Designing a small helical binder for an Aspergillus acyl-CoA binding protein

A binder for this site on the Aspergillus acyl-CoA binding protein (the AFUA_2G11060 orthologue) faces a mixed surface. Aromatic rings lie among charged side chains and the polar backbone of a loop. Covering a ring sheds water favorably, but covering a polar group costs energy unless it finds a new partner.

The target sequence is: MSVPTFTAALTASQNKEKYSAKVQELAAAINADALSSAIEAILSGGDDATVSDAEQSKALTAGFEYATELVKELKSSPGNDDKLKLYAFFKRSKNEEPAAPGAFSFEAKYKYNAWKEIKDISQQRAQALYIQKVNALLESIGTN

The starting binder, 64 residues long, is: SLSEEDREMLREFEEFLEEMERSGEVSIDKVIKGFRFLYSMAESEELKRRLLRALIRFLRRQQQ

Here is the predicted structure of the unmutated complex.
């Protein structure tokens, strides 16, 4: 299992045992088996890995959206390097390019460069990598 | 000593300061914002010290 702590959080969310109402709402209709299978397939593949199964694709999209809300449950804010990785995977997951950084803005430059390093991975791989990063942060930082 | 990543970050900050001065439109607010961002990203105490030295040297030049 590639994302065990994330999967446990999903179960707790679906059982309404933990986290905010919004997190529980996003979790409710997720097919956990399809999501787990999609993440496994994509993370074991290369930069262009995808899943073609409709149920797996739907679950991955929903799992990504759930992860973007779940990450707000961390006890404390991630370090800045982790924030940049989350940002880059988020933008690629949404198939969005950040604005080109204006002159004299380091934060915008670092965000753009973080996205640029991974802009050629598949959208679904970015979603799976986002979930994997959230899994690692749940393990290292924890939730209340 | 600085890693390759640390050296690149420091070089980028020094180049940013030089470009700001060459532009003739120095913005202390943007310099401080950029410094705070890079300082928070820095993992080594040596890199933090060098970023701070570059900032102080830059600020002293603006006071002339």

Every structure and binding effect here is a computational prediction, not a measurement. The site comprises target N80, D81 and L84 on a helix, A103, F104 and S105 in a loop, and helical F106, E107, K109 and Y110. Throughout, residues numbered 80 or above are the target's, and the rest are the binder's.

At the start, the binder engages through E12, F13, F16, E19 and M20 on helix 1, and F37, L38, S40 and M41 on helix 2. Each round mutates the best design so far, called the reference, and is compared with it.

Round 1 makes E19->H on helix 1, where the glutamate lies against target F104. The mutation is predicted to be favorable for binding and is carried forward. Histidine keeps the F104 contact, although binder M20 loses its own. A flat, largely neutral ring probably suits a phenyl group better than a carboxylate does.

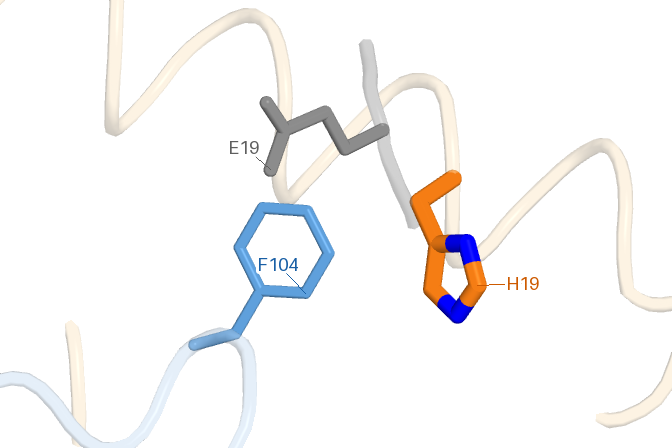
E19->H beside target F104, with the old side chain gray, the new one orange and the target residue blue. The close-ups each come from a single predicted structure, whose polar contacts are dashed; the text counts only contacts that most of the models share.

Round 2 tries F37->Y on helix 2, where the phenylalanine rests on target F106, E107 and Y110. The variant is expected to bind more weakly than the reference, so F37 stays. Tyrosine has the same partners, while binder S40 now hydrogen bonds to target N80 through its backbone instead of its side chain. The added hydroxyl finds no hydrogen bond on the target, so it may offer nothing to offset small disturbances nearby.

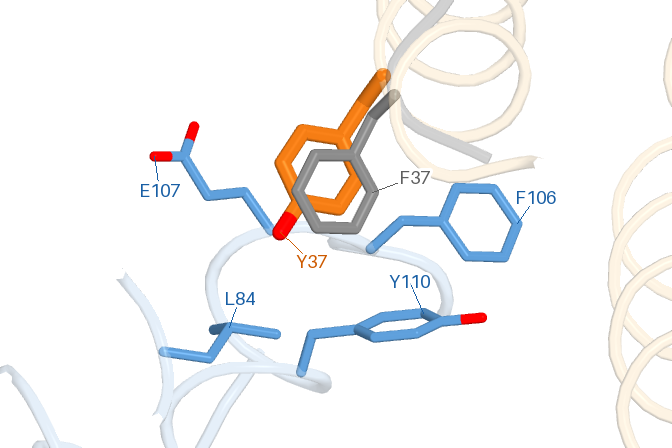
F37->Y with target L84, F106, E107 and Y110.

Round 3 combines E15->P, F16->V and L38->M. E15 grazes target F104, F16 covers F104 and F106, and L38 on helix 2 meets F106 and Y110. The model suggests that affinity ends up far lower, and the set is dropped. No reliable bound arrangement emerges. Proline could disrupt helix 1 and valine removes much hydrophobic surface, but the effects cannot be separated.

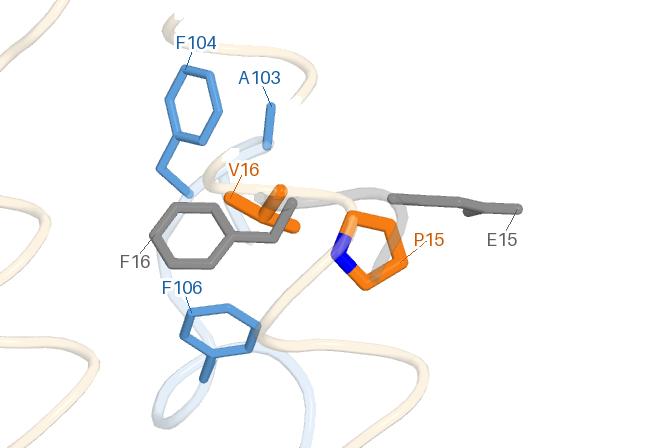
F16->V and E15->P with target A103, F104 and F106.

Round 4 makes E12->N, F16->E and L38->A. In the reference, E12 forms a salt bridge with target K109, while F16 and L38 cover the aromatic patch. The combination is predicted to be unfavorable for binding and is discarded. The binder shifts: N12 hydrogen bonds to Y110, E16 touches F104 and pairs with K109, and A38 reaches only F106. Binder L17 and M20 move onto F104 as H19 leaves it. The new contacts probably fail to repay the loss of large hydrophobic side chains.

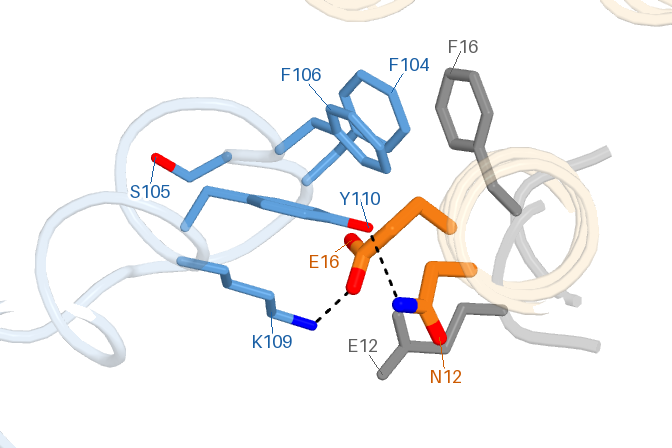
F16->E and E12->N with target F104, F106, K109 and Y110.

Round 5 tests E12->Y, L38->I and M41->Y. E12 pairs with target K109, L38 meets F106 and Y110, and M41 on helix 2 lies against N80, L84 and Y110. The variant is expected to bind more weakly than the reference, which stands. Y12 gains packing and hydrogen bonds to the target backbone at G102, F104 and S105, and I38 and Y41 keep their partners. Binder E8 takes over the salt bridge. However, F37 loses Y110 and binder E5 approaches the like-charged target E117, which may outweigh the gains.

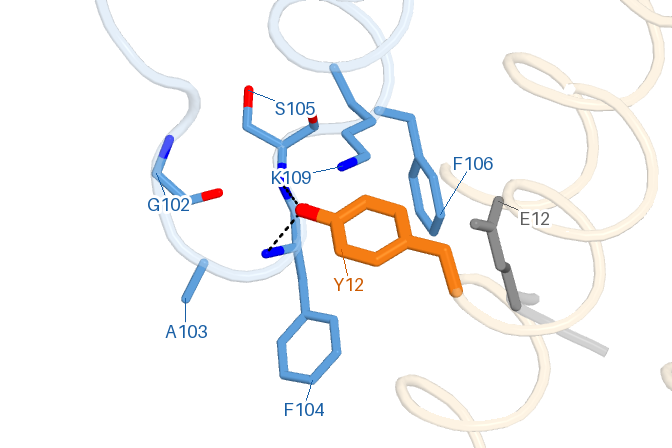
E12->Y with target G102, F104, S105, F106 and K109.

Round 6 makes H19->N, replacing the ring that rests on target F104. The model suggests that this leaves affinity lower than before, so H19 stays. Asparagine makes no lasting target contact, and M20 returns to F104. The small amide probably lacks the reach and surface of the ring.

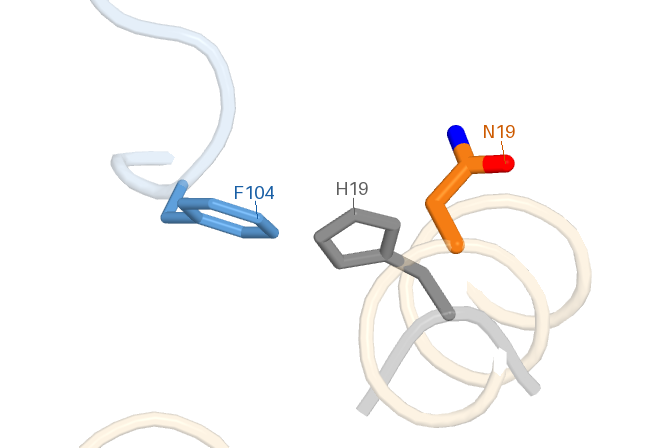
H19->N beside target F104.

Round 7 introduces G34->Q on helix 2, where glycine only brushes target F106. The mutation is predicted to be favorable for binding and joins the reference. Glutamine lies against F106 and hydrogen bonds to its backbone, and binder E12 also gains contact with F106. The side chain appears to fill a gap while giving a backbone polar group a partner.

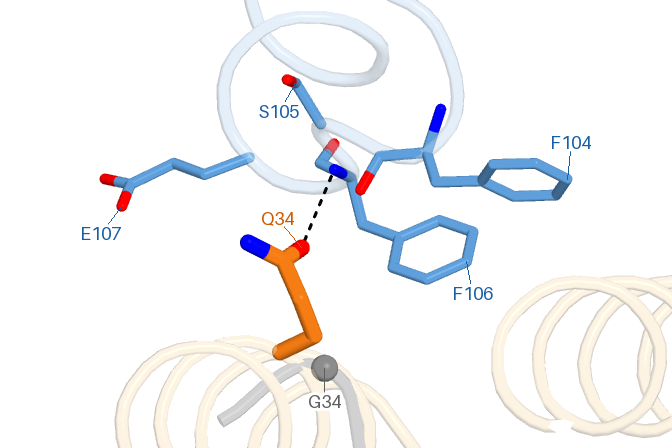
G34->Q with target F104, S105, F106 and E107.

Round 8 combines E8->Q, F16->M and E43->K. F16 covers target F104 and F106, whereas E8 on helix 1 and E43 in a loop have no consistent partner on the target. The variant is expected to bind more strongly and becomes the reference. Q8 stays out of contact, M16 retains both rings, and K43 forms a salt bridge with target D81. Binder K30 also comes to touch F104 and hydrogen bond to the A103 backbone. The new charge pair is a plausible contributor, but no mutation is tested alone.

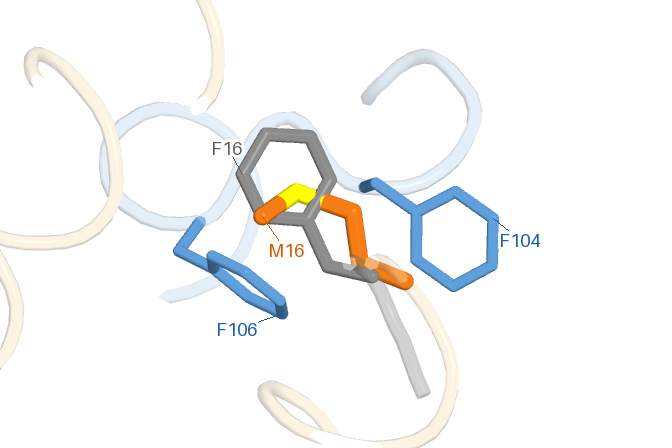
F16->M with target F104 and F106.

Round 9 makes E15->A, K30->F and I32->M. E15 grazes target F104, K30 on helix 2 engages A103 and F104, and nearby I32 has no regular target contact. The model suggests that affinity stays about where it was, and the reference is kept. A15 still grazes F104, M32 remains uninvolved, and F30 touches F104 without the hydrogen bond. Ring packing may compensate for that loss.

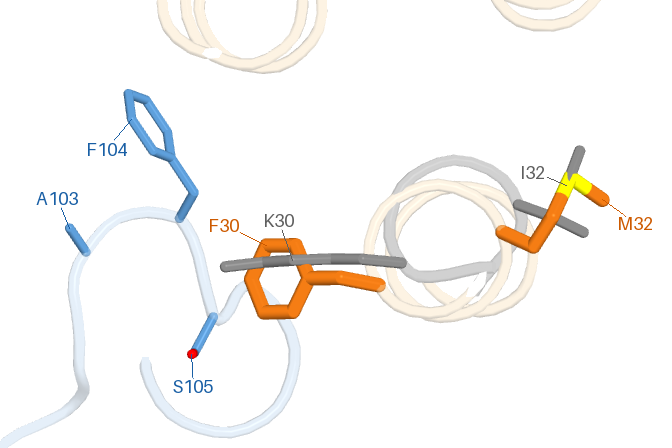
K30->F and I32->M with target A103, F104 and S105.

Round 10 tries H19->M, again at the contact with target F104. This is predicted to be unfavorable for binding and is not adopted. Methionine still touches F104, and Q34, L38 and M41 gain contacts, though K30 loses its bond to A103. A flexible chain may be a poorer match here than a flat ring.

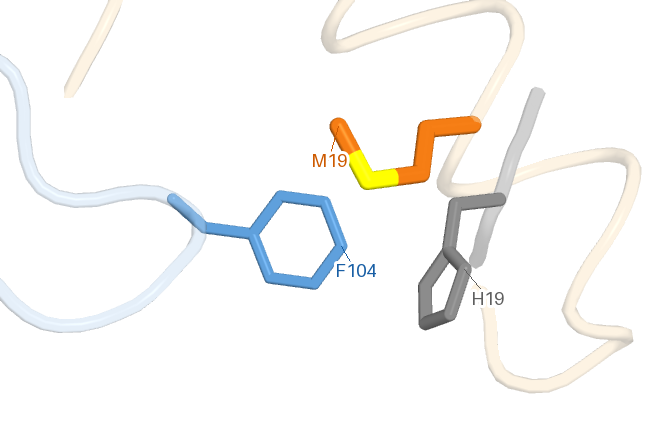
H19->M beside target F104.

Round 11 isolates K30->F, replacing the lysine that touches target F104 and bonds to the A103 backbone. Binding is expected to be on par with the reference, so K30 remains. Phenylalanine keeps only the F104 contact. As in round 9, the hydrogen bond seems dispensable when a ring takes the lysine's place.

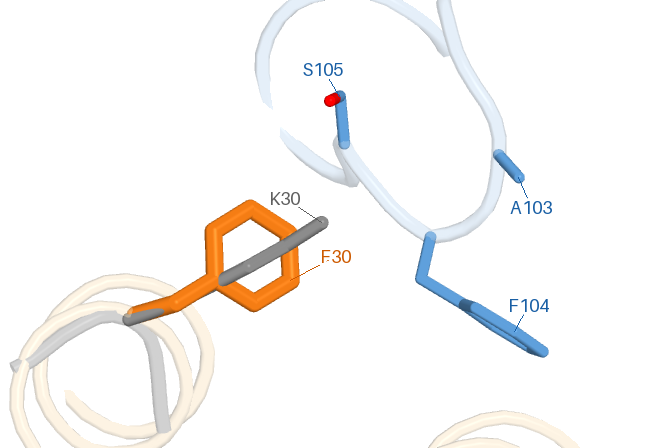
K30->F with target A103, F104 and S105.

Round 12 makes E14->I at a helix 1 position with no persistent target contact. The model suggests that affinity is essentially unchanged, and E14 is retained. Isoleucine does not engage the target either, which probably explains why so large a chemical change matters so little.

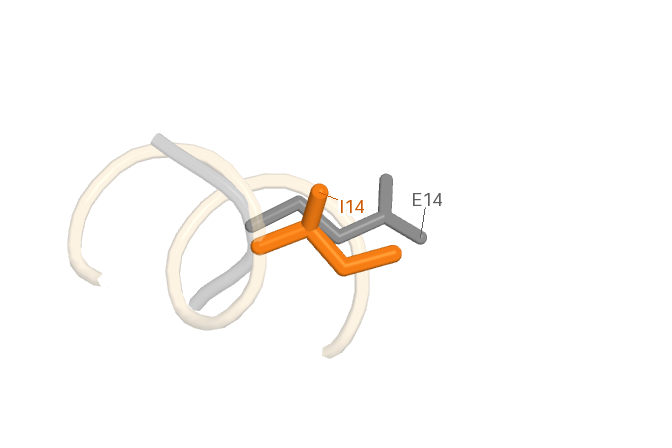
E14->I, with no target residue near enough to be drawn.

Round 13 tests Q34->L. The glutamine lies against target S105 and F106 and hydrogen bonds to the F106 backbone. The mutation is predicted to be strongly unfavorable for binding, so Q34 stays. Leucine touches F106 but cannot make the bond. Binder K30 also loses A103 and F104, and F37 loses F106, despite new contacts elsewhere. The amide probably helps hold helix 2 in register with the target loop.

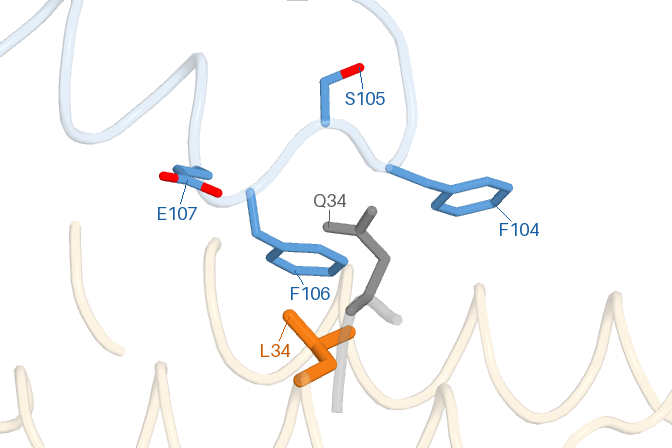
Q34->L with target F104, S105, F106 and E107.

Round 14 makes H19->R, exchanging the ring on target F104 for a long, charged side chain. The variant is expected to bind more weakly than the reference and is set aside. Arginine only skims A103 and F104. M20 and Q34 gain contact with F104, while K30 loses its A103 bond. Together with glutamate, asparagine and methionine, this points to a preference for histidine's compact ring.

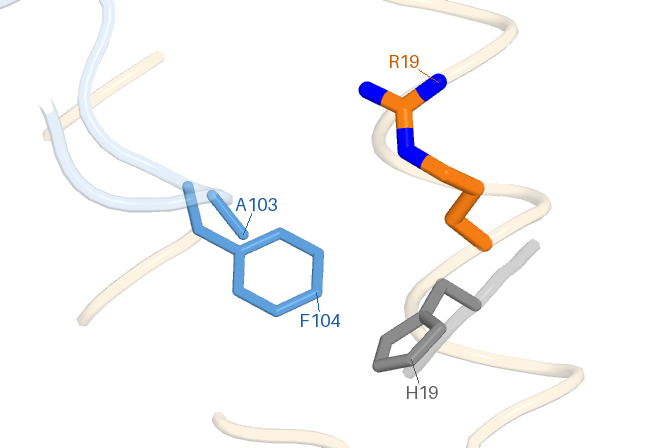
H19->R with target A103 and F104.

Round 15 combines L17->F, K30->F and Y39->H. K30 engages target A103 and F104, while L17 on helix 1 and Y39 on helix 2 lack stable target contacts. The modelled affinity is much as before, and the reference is unchanged. F30 again touches F104 without the hydrogen bond. F17 and H39 stay out of the interface, which is probably why they are tolerated.

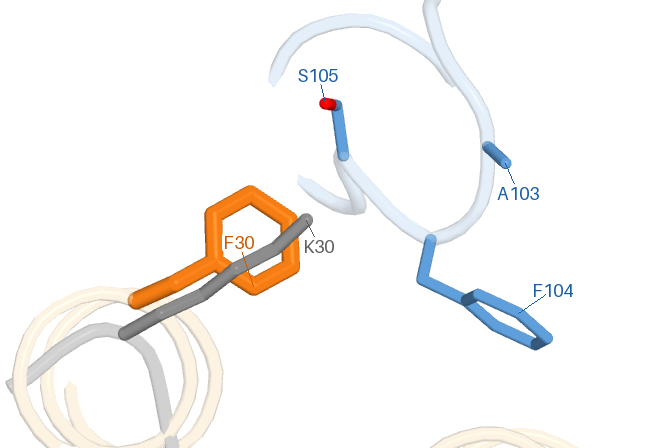
K30->F with target A103, F104 and S105.

Round 16 tries F37->H, changing the ring that sits against target F106, E107 and Y110. This is predicted to be highly unfavorable for binding and is rejected. The binder can no longer be placed with confidence, so there are no new contacts to interpret. A smaller, more polar ring may be unable to anchor it between the target's aromatic residues.

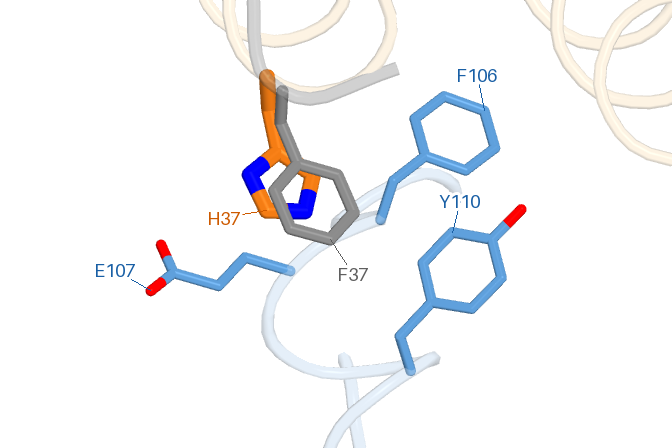
F37->H with target F106, E107 and Y110.

Round 17 repeats F37->Y in the present reference, where F37 still meets target F106, E107 and Y110. Binding is expected to be on par with the reference, and F37 is kept. Tyrosine preserves those contacts, and binder M9 gains one with Y110. The hydroxyl again brings no evident benefit, and the contrast with round 2 suggests that its cost depends on the surrounding sequence.

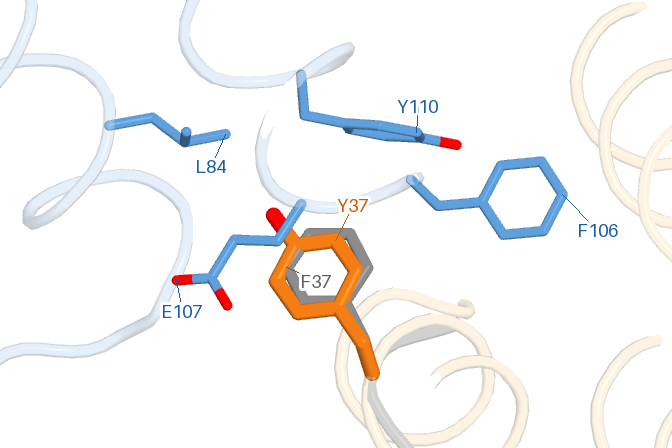
F37->Y with target L84, F106, E107 and Y110.

The best design overall comes from round 8 and carries E8->Q, F16->M, E19->H, G34->Q and E43->K. Its interface is modelled with confidence, and its predicted binding is far better than that of the start.

Its sequence is: SLSEEDRQMLREFEEMLEHMERSGEVSIDKVIKQFRFLYSMAKSEELKRRLLRALIRFLRRQQQ

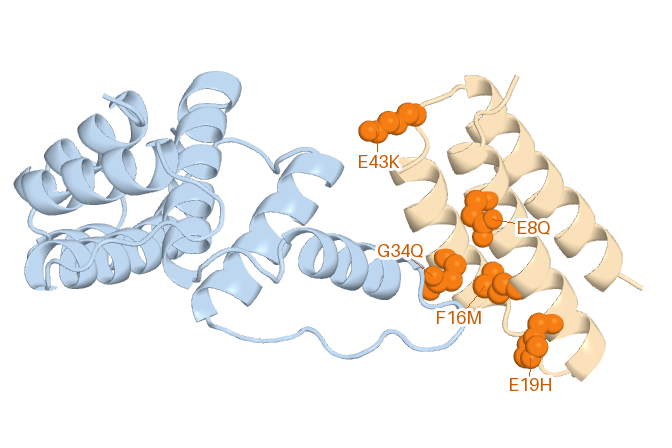
The whole final complex, with the target pale blue, the binder pale orange and the side chains that differ from the start as orange spheres.

The predictions favor a binder that covers target F104, F106 and Y110 and supplies polar partners around them. At its center are a six-membered aromatic ring at binder position 37, most dependably phenylalanine, glutamine at 34 to reach the F106 backbone, and histidine at 19 against F104. Hydrophobic M16, L38 and M41 extend the cover, and position 30 accepts lysine or phenylalanine. At the rim, binder E12 and K43 pair with target K109 and D81, and S40 hydrogen bonds to N80, although their separate contributions are untested.

The predictions argue against histidine at 37, leucine or glycine at 34, and glutamate, asparagine, methionine or arginine at 19. Less certainly, because the mutations come in groups, they also discourage proline within helix 1, a small or acidic residue at 16, and alanine at 38.